A glutamate on one helix of the target, glutaredoxin, stood out at this site: in the starting model, a nanobody surrounded it with aromatic, aliphatic and positively charged side chains. All structures here were computed, and every verdict on binding is a prediction drawn from a modelled interface, with nothing measured.

Target sequence: MIKPKLLRHIRNGVKLLAEGNEYTCKQRGITKVGLFNKELPMRYFTKSPLTLVPAAEYYKDPEAARAKIKDALDLLVEEGYLTIRQHTESSFYYKPTLKVTSNDNDESAE

Starting nanobody: DVQLQASGGGSVQAGGSLRLSCVASQNIFSFVFMGWYRQVPGSQRERVALITSSGTRYAGSVEGRFTISRDNAKNSIYLQMNNLKPEDSAVYYCRAKSSDDYWGQGTQVTVSS

Computed backbone of the complex, before any changes:
């Protein structure tokens, strides 16, 4: 149910995390930039929702924003922007792929 | 080593229905998502329907006509296809994603006008 514009915004946030641009991450409130090939647990993406959703969306309904982040991450795995690794039966780690960092492969018309 | 067995394809006239099944060789509650994809020769495989922990999604061309469902006890997902159109003709593949990416062998759906 995530809208295309919001999905693109979240994908761009994941790209910034993968690239590790410290200045750009700081401007978006991303204070702990992991190494760019690091696997990240689901809680990392939902713990700091201002990283991946616009502030206006977050302030409207924080729990709905976190749910949208999860839905977007699962879609990004389906589209090949992220890989996952199963940690336990019910938990996964996410890692950006080269597709998320390629400027030439994503011409969003939205 | 996960195996996915897709079945239920066949030939049908436009307006008809088919139900596809995909049986996994293990419990399916551990997959991040499962889904149905289709491919016609010469084209890229396209997403038809997806089921995740957060719900279901459909391609716009099948919304309202197709329904994906899951039966954890039978380690299966299904695709109910109603009001079939000739453009729905394709090989349909089921997919399951965990750390690895698993695909079924495909089942042919042919819709004649």
């Amino acid at each position: 149910m995530i809208k295309p514009k919001l999905l693109r915004h979240i994908r761009n946030g994941v790209k910034l995390l993968a690239e590790g641009n410290e200045y750009t991450c700081k401007q978006r409130g991303i204070t702990k930039v992991g190494l760019f090939n690091k696997e990240l647990p689901m809680r990392y993406f939902t713990k700091s929702p201002l990283t991946l959703v616009p502030a206006a969306e977050y302030y409207k309904d924080p729990e709905a924003a976190r749910a949208k982040i999860k839905d977007a991450l699962d879609l990004l795995v389906e589209e090949g922007y992220l890989t996952i690794r199963q940690h336990t039966e019910s938990s996964f780690y996410y890692k950006p792929t080269l597709k998320v960092t390629s400027n030439d492969n994503d011409e969003s018309a939205e | 080593d996960v195996q996915l067995q897709a079945s239920g394809g066949g030939s049908v006239q436009a307006g008809g229905s088919l139900r596809l099944s995909c049986v996994a060789s293990q419990n399916i509650f551990s997959f991040v998502f499962m889904g149905w994809y289709r491919q016609v020769p010469g084209s890229q495989r396209e997403r038809v329907a997806l089921i995740t922990s957060s719900g279901t999604r459909y391609a716009g061309s099948v919304e309202g006509r197709f329904t994906i469902s899951r039966d954890n006890a039978k380690n299966s997902i299904y695709l109910q296809m109603n009001n079939l159109k000739p453009e729905d003709s394709a090989v349909y593949y089921c997919r399951a994603k965990s750390s690895d990416d698993y695909w079924g062998q495909g089942t042919q759906v042919t819709v004649s006008s």

Residues are numbered sequentially along each chain, without an antibody numbering scheme. The glutamate was the target's Glu78, which met the binder's Phe33, Tyr37, Arg47, Leu50 and Arg95. The target's helical surface also included Lys70, Asp71, Asp74, Leu75 and Val77, with Ile84, Gln86 and Phe92 on nearby strands. Each round changed the binder and compared it with the parent sequence, the best design up to that point.

## Round 1: positions 32 and 33

Isoleucine in place of Val32, with arginine in place of Phe33, seemed in the prediction to hurt binding, and the parent stayed. In CDR1, Val32 had rested on the target's Asp74, Ile84 and Phe92, and Phe33 on Val77 and Glu78. The variant could not be placed reliably, and neither change could be blamed alone.

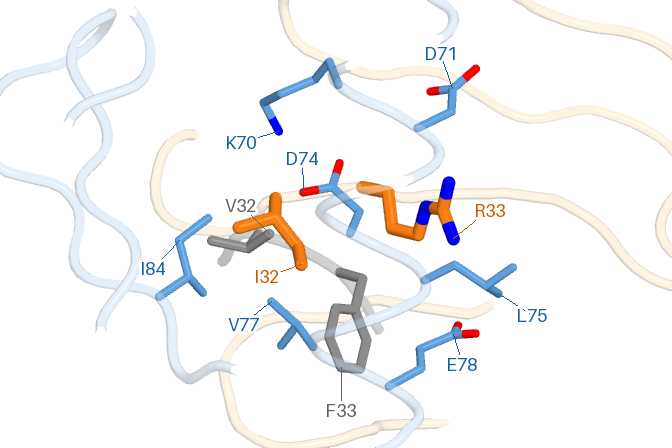
Ile32 and Arg33 near the target's Val77, Glu78 and Ile84, with old side chains gray, new ones orange and target residues blue. Throughout, dashed lines are the polar contacts of just the one model drawn; the text follows the consensus of the predictions, so the two can differ.

## Round 2: positions 52 and 98

Isoleucine in place of Thr52, with glycine in place of Ser98, roughly matched the parent sequence in predicted binding and was not kept. Thr52 in CDR2 had only grazed the target's Asp74, and Ser98 in CDR3 its Ile84, so there may have been little to lose. The variant's position on the target was uncertain, however.

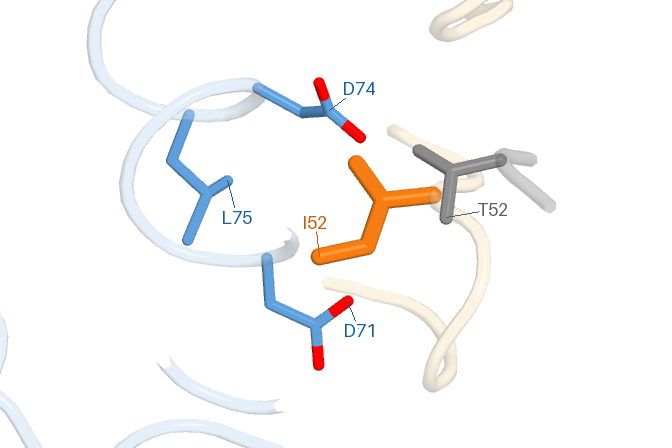
Isoleucine in place of Thr52, with the target's Asp71, Asp74 and Leu75.

## Round 3: position 57

Predicted affinity went up with tyrosine in place of Arg57, and this became the parent sequence. The CDR2 arginine had lain against the target's Leu75. Tyrosine kept that contact, reached Met1 and hydrogen-bonded to Asp71, while the binder's Arg47 gained a salt bridge to Glu79. A ring tipped with a hydroxyl probably suited a spot where nonpolar side chains bordered a carboxylate.

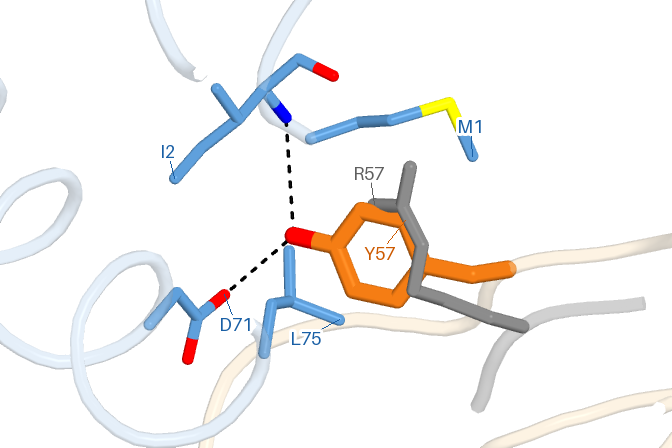
Tyrosine in place of Arg57, with the target's Met1, Ile2, Asp71 and Leu75.

## Round 4: position 54

According to the prediction, the variant with aspartate in place of Ser54 bound far worse than the parent sequence, and it was dropped. This CDR2 serine had hydrogen-bonded to the target's Asp71. No dependable complex emerged, but repulsion between neighbouring carboxylates was a plausible cause.

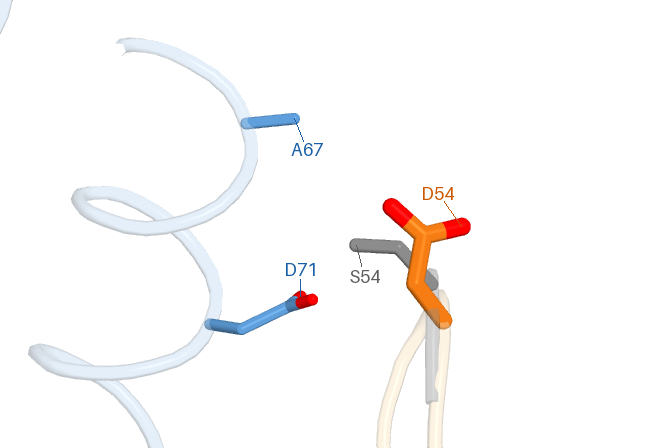
Aspartate in place of Ser54, with the target's Ala67 and Asp71.

## Round 5: position 50

With arginine in place of Leu50, the binder was expected to bind far worse, so the parent stood. Leu50 in CDR2 had packed against the target's Glu78, and the variant found no convincing placement. An opposite charge can look inviting, but Arg47 and Arg95 already paired with that glutamate, and another arginine may have crowded them while removing a nonpolar contact.

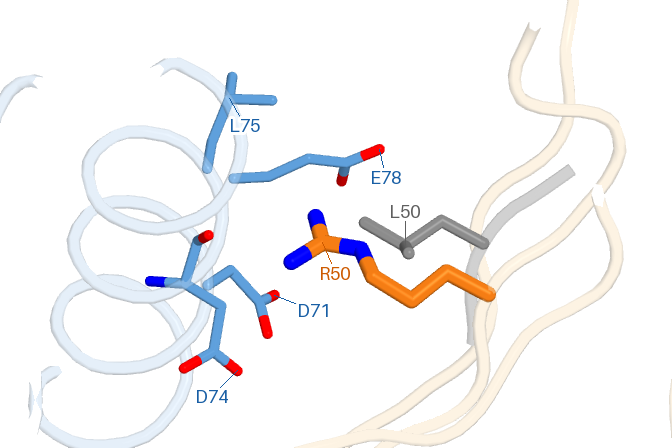
Arginine in place of Leu50, with the target's Asp74, Leu75 and Glu78.

## Round 6: positions 50 and 54

Glycine in place of Leu50, with valine in place of Ser54, appeared in the model to hurt binding badly and was discarded. Glycine had no side chain to lay against the target's Glu78, and valine no hydroxyl to offer Asp71. Either loss could have mattered, and the modelled complex was too uncertain to show more.

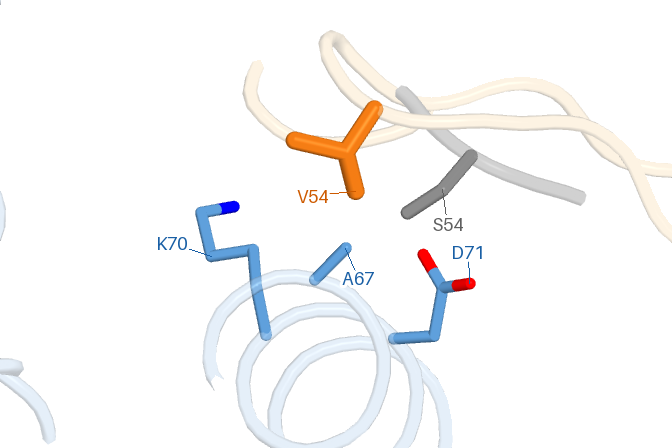
Valine in place of Ser54, with the target's Ala67, Lys70 and Asp71.

## Round 7: position 32

Methionine in place of Val32 fell far short of the parent sequence in predicted binding and was set aside. Valine had sat against the target's Ile84 and Phe92, whereas the variant had no trustworthy fit. Both side chains are hydrophobic, so the longer, unbranched shape was the likelier problem.

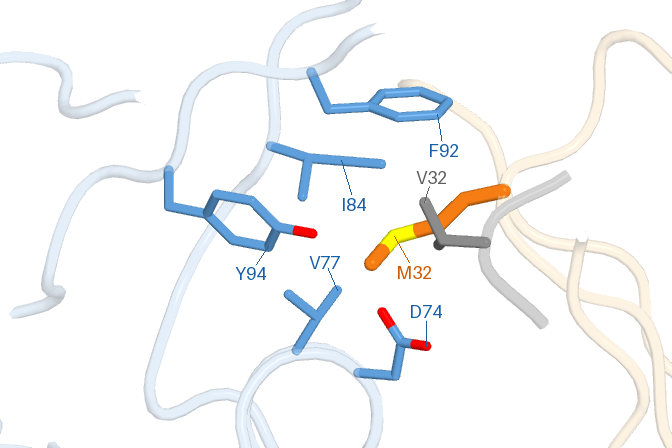
Methionine in place of Val32, with the target's Val77, Ile84 and Phe92.

## Round 8: positions 32 and 99

Predicted affinity rose with isoleucine in place of Val32 and glycine in place of Ser99, and both were carried forward. Isoleucine kept the contacts with the target's Ile84 and Phe92 and added Asp74 and Val77. In CDR3, Gly99 gave up serine's hydrogen bond to the Gln86 backbone and only brushed the strands. The binder's Phe33 also lost touch with Val77, and its Lys97 with Ile84.

Fuller packing by isoleucine may have outweighed those losses, though the changes were not tested separately. The result also made Arg33 the likelier liability in round 1.

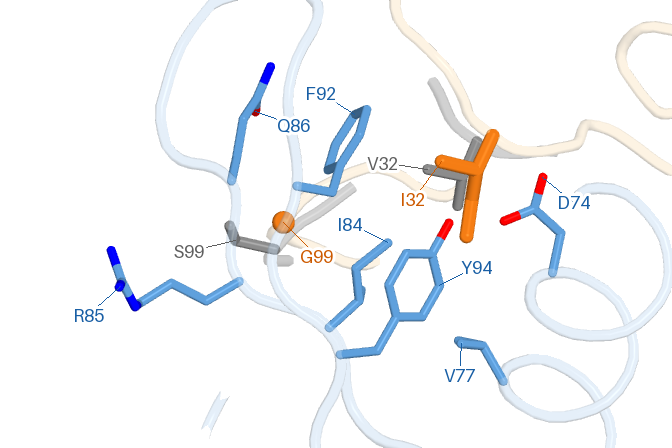
Ile32 and Gly99, with the target's Asp74, Val77, Ile84, Gln86 and Phe92.

## Round 9: position 32

The prediction had the variant with leucine in place of Ile32 binding worse than the parent sequence, which was retained. Leucine touched the same target residues, Asp74, Val77, Ile84 and Phe92, so the contacts did not explain the decline. Perhaps branching next to the backbone, which valine and isoleucine share and leucine and methionine lack, fitted better.

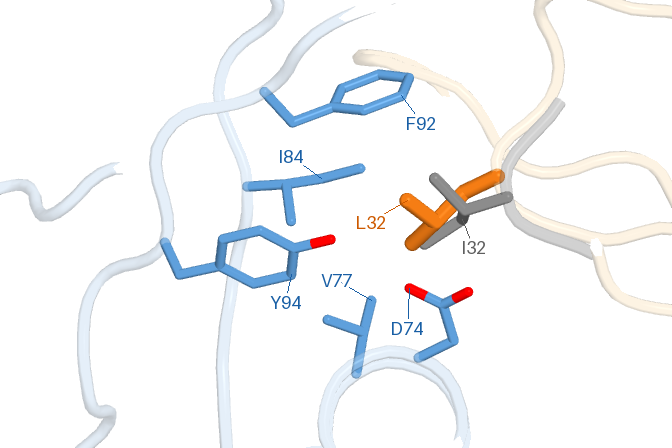
Leucine in place of Ile32, with the target's Asp74, Val77, Ile84 and Phe92.

## Round 10: positions 33 and 53

Given lysine in place of Phe33 and glutamine in place of Ser53, the binder was expected to bind much more weakly, and the pair was rejected. Phe33 had packed on the target's Glu78, and Ser53 in CDR2 had hydrogen-bonded to Lys70. The variant's placement was unreliable. As in round 1, trading the ring for a positive charge accompanied a decline, but again alongside another change.

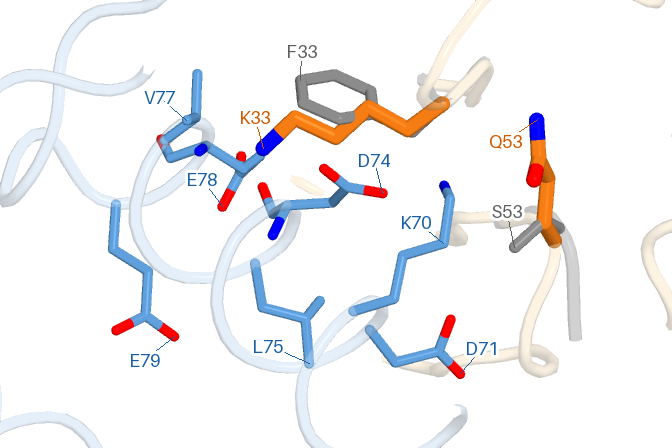
Lys33 and Gln53 laid onto the earlier design's pose, with the target's Lys70, Val77 and Glu78.

## Round 11: positions 52 and 98

Arginine in place of Thr52, with tryptophan in place of Ser98, seemed very damaging to predicted binding and went no further. In this parent, Thr52 hydrogen-bonded to the target's Asp71 and Ser98 lay against Phe92. Both replacements were much larger and may not have fitted, although no credible complex was available to check.

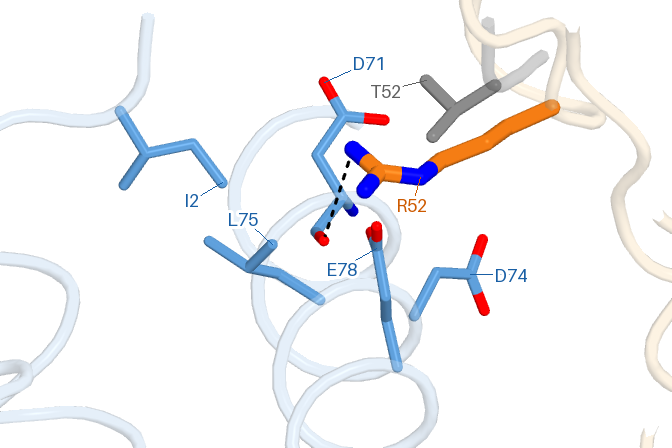
Arginine in place of Thr52, with the target's Asp71, Asp74 and Leu75.

## Round 12: positions 30 and 52

Phenylalanine in place of Ser30, with asparagine in place of Thr52, greatly underperformed the parent sequence in the prediction and was dropped. Ser30 in CDR1 had touched the target's loop residue Glu89. Asparagine could in principle have replaced threonine's hydrogen bond to Asp71, but the model settled on no clear arrangement, leaving the cause open.

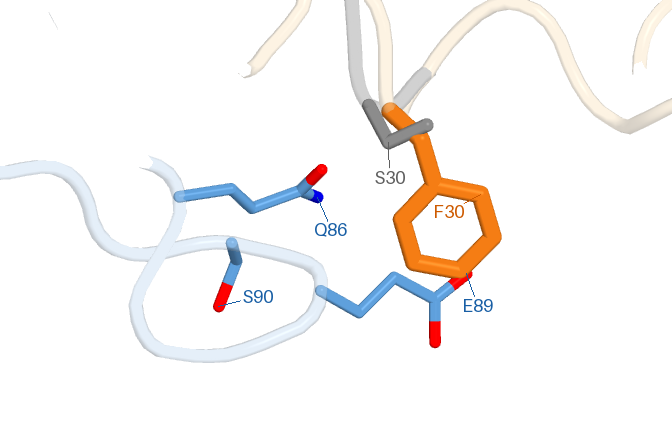
Phenylalanine in place of Ser30, laid onto the earlier design's pose, with the target's Gln86, Glu89 and Ser90.

## Round 13: positions 54 and 98

Predicted affinity fell sharply with glycine in place of Ser54 and proline in place of Ser98, and neither was kept. Glycine removed the hydroxyl that bonded to the target's Asp71, while proline may have bent CDR3 where it met Phe92. With the complex so uncertain, both remained conjectures.

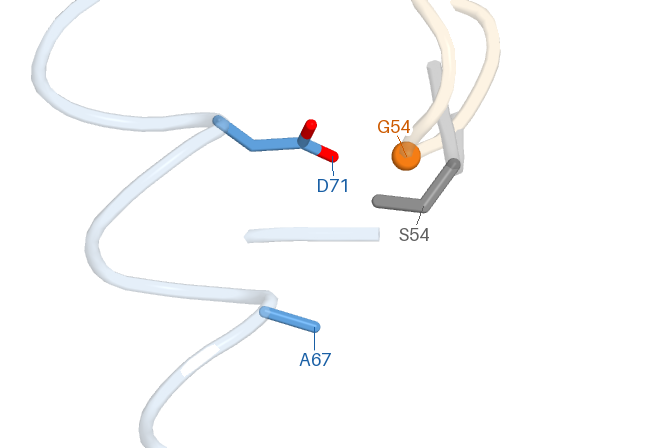
Glycine in place of Ser54, laid onto the earlier design's pose, with the target's Ala67 and Asp71.

## Round 14: positions 33 and 95

By the prediction, valine in place of Phe33 with histidine in place of Arg95 bound far worse than the parent sequence, which remained. Both original residues had engaged the target's Glu78, Phe33 by packing and Arg95, in CDR3, by a salt bridge. Valine is smaller than the ring, and histidine shorter than arginine and mostly uncharged, so the glutamate probably lost support. The variant could not be positioned with confidence.

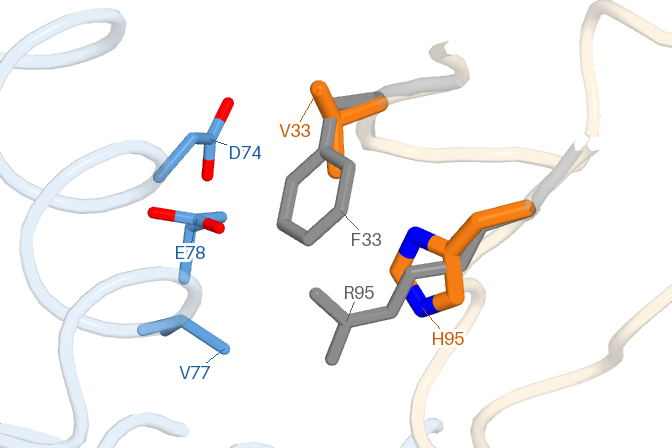
Val33 and His95 laid onto the earlier design's pose, with the target's Asp74, Val77 and Glu78.

## Round 15: positions 55 and 57

With arginine in place of Gly55 and aspartate in place of Tyr57, much poorer binding was expected, and the parent stayed. Gly55 in CDR2 had just skimmed the target's Asp71. Tyr57 had covered Met1, Ile2 and Leu75 and hydrogen-bonded to Asp71 and the Ile2 backbone. No reliable fit was found. Losing the ring and placing an acid near Asp71 could explain this, as could crowding by arginine.

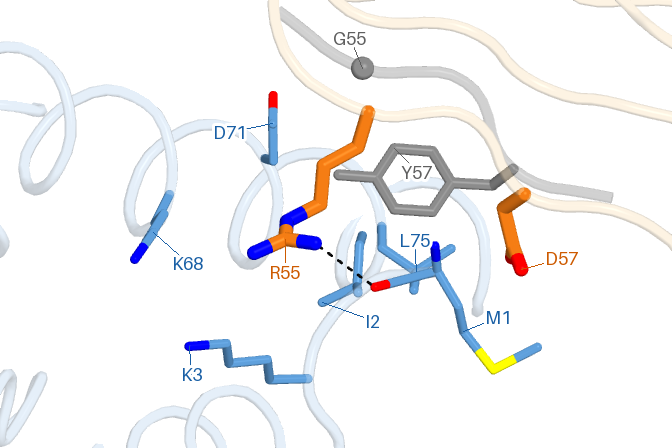
Arg55 and Asp57, with the target's Met1, Ile2, Asp71 and Leu75.

## Round 16: positions 52 and 54

Leucine in place of Thr52, with histidine in place of Ser54, seemed in the model to help binding, and the pair entered the parent sequence. Leucine traded a hydrogen bond to the target's Asp71 for packing on Asp71, Asp74 and Leu75. Histidine lay against Ala67, Lys70 and Asp71, bonding to Asp71 through both side chain and backbone. The backbones of the binder's Ser53 and Gly55 also bonded to Asp71, and its Lys97 regained Ile84, while Tyr57 let go of Met1 and Ile2.

CDR2 appeared to have closed around the aspartate. Like serine, and unlike the aspartate, valine and glycine tried at position 54, histidine has a side chain that readily donates a hydrogen bond. Still, neither change could claim the gain alone.

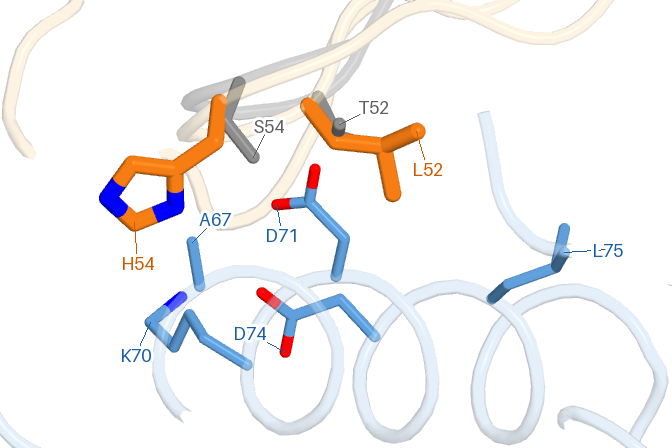
Leu52 and His54, with the target's Ala67, Lys70, Asp71, Asp74 and Leu75.

## Round 17: position 30

Tyrosine in place of Ser30 about equalled the parent sequence in predicted binding and was not adopted. It kept the contact with the target's Glu89 and added Ser90, and the binder's Gly99 gained a backbone hydrogen bond to Gln86. These extra contacts brought no clear benefit, perhaps because position 30 lay at the rim of the interface.

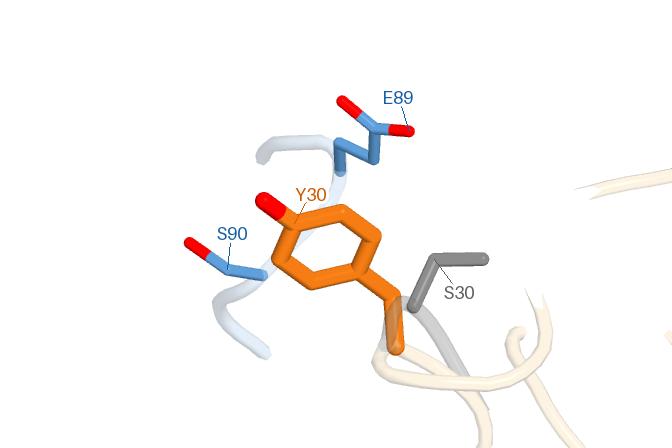
Tyrosine in place of Ser30, with the target's Glu89 and Ser90.

## The resulting design

The best design came from round 16 and carried Ile32, Leu52, His54, Tyr57 and Gly99. It was predicted to bind far better than the starting nanobody, with moderate confidence in its interface.

Final sequence: DVQLQASGGGSVQAGGSLRLSCVASQNIFSFIFMGWYRQVPGSQRERVALILSHGTYYAGSVEGRFTISRDNAKNSIYLQMNNLKPEDSAVYYCRAKSGDDYWGQGTQVTVSS

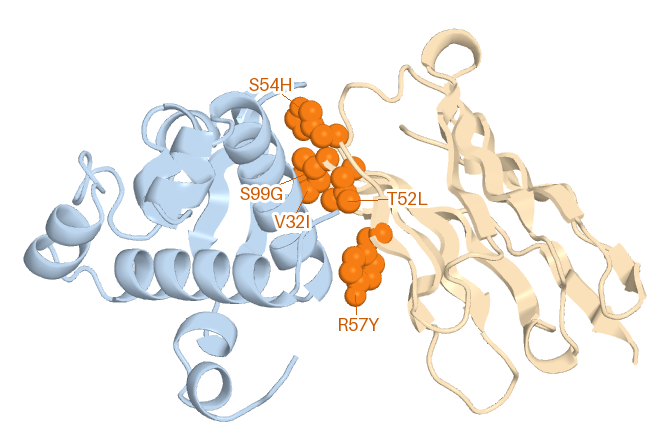
The whole final complex, with the target pale blue, the binder pale orange and the side chains that differ from the start as orange spheres.

## What the target wants

At the target's Glu78, the predictions favored keeping the original surround: packing from Phe33 and Leu50, a hydrogen bond from Tyr37 and salt bridges from Arg47 and Arg95. At Asp71 they favored hydrogen-bond donors from CDR2, with histidine at 54 paired with leucine at 52, and tyrosine at 57 against neighbouring Leu75. The patch around Val77, Ile84 and Phe92 was best served by a compact, β-branched side chain at binder position 32, with isoleucine favored alongside Gly99.

The predictions argued against an acid facing Asp71, and against methionine or leucine at 32. Although the site was acidic, every variant that introduced arginine or lysine fared worse, though only arginine at 50 was tested alone. Shape and well-placed hydrogen bonds appeared to count for more than added positive charge.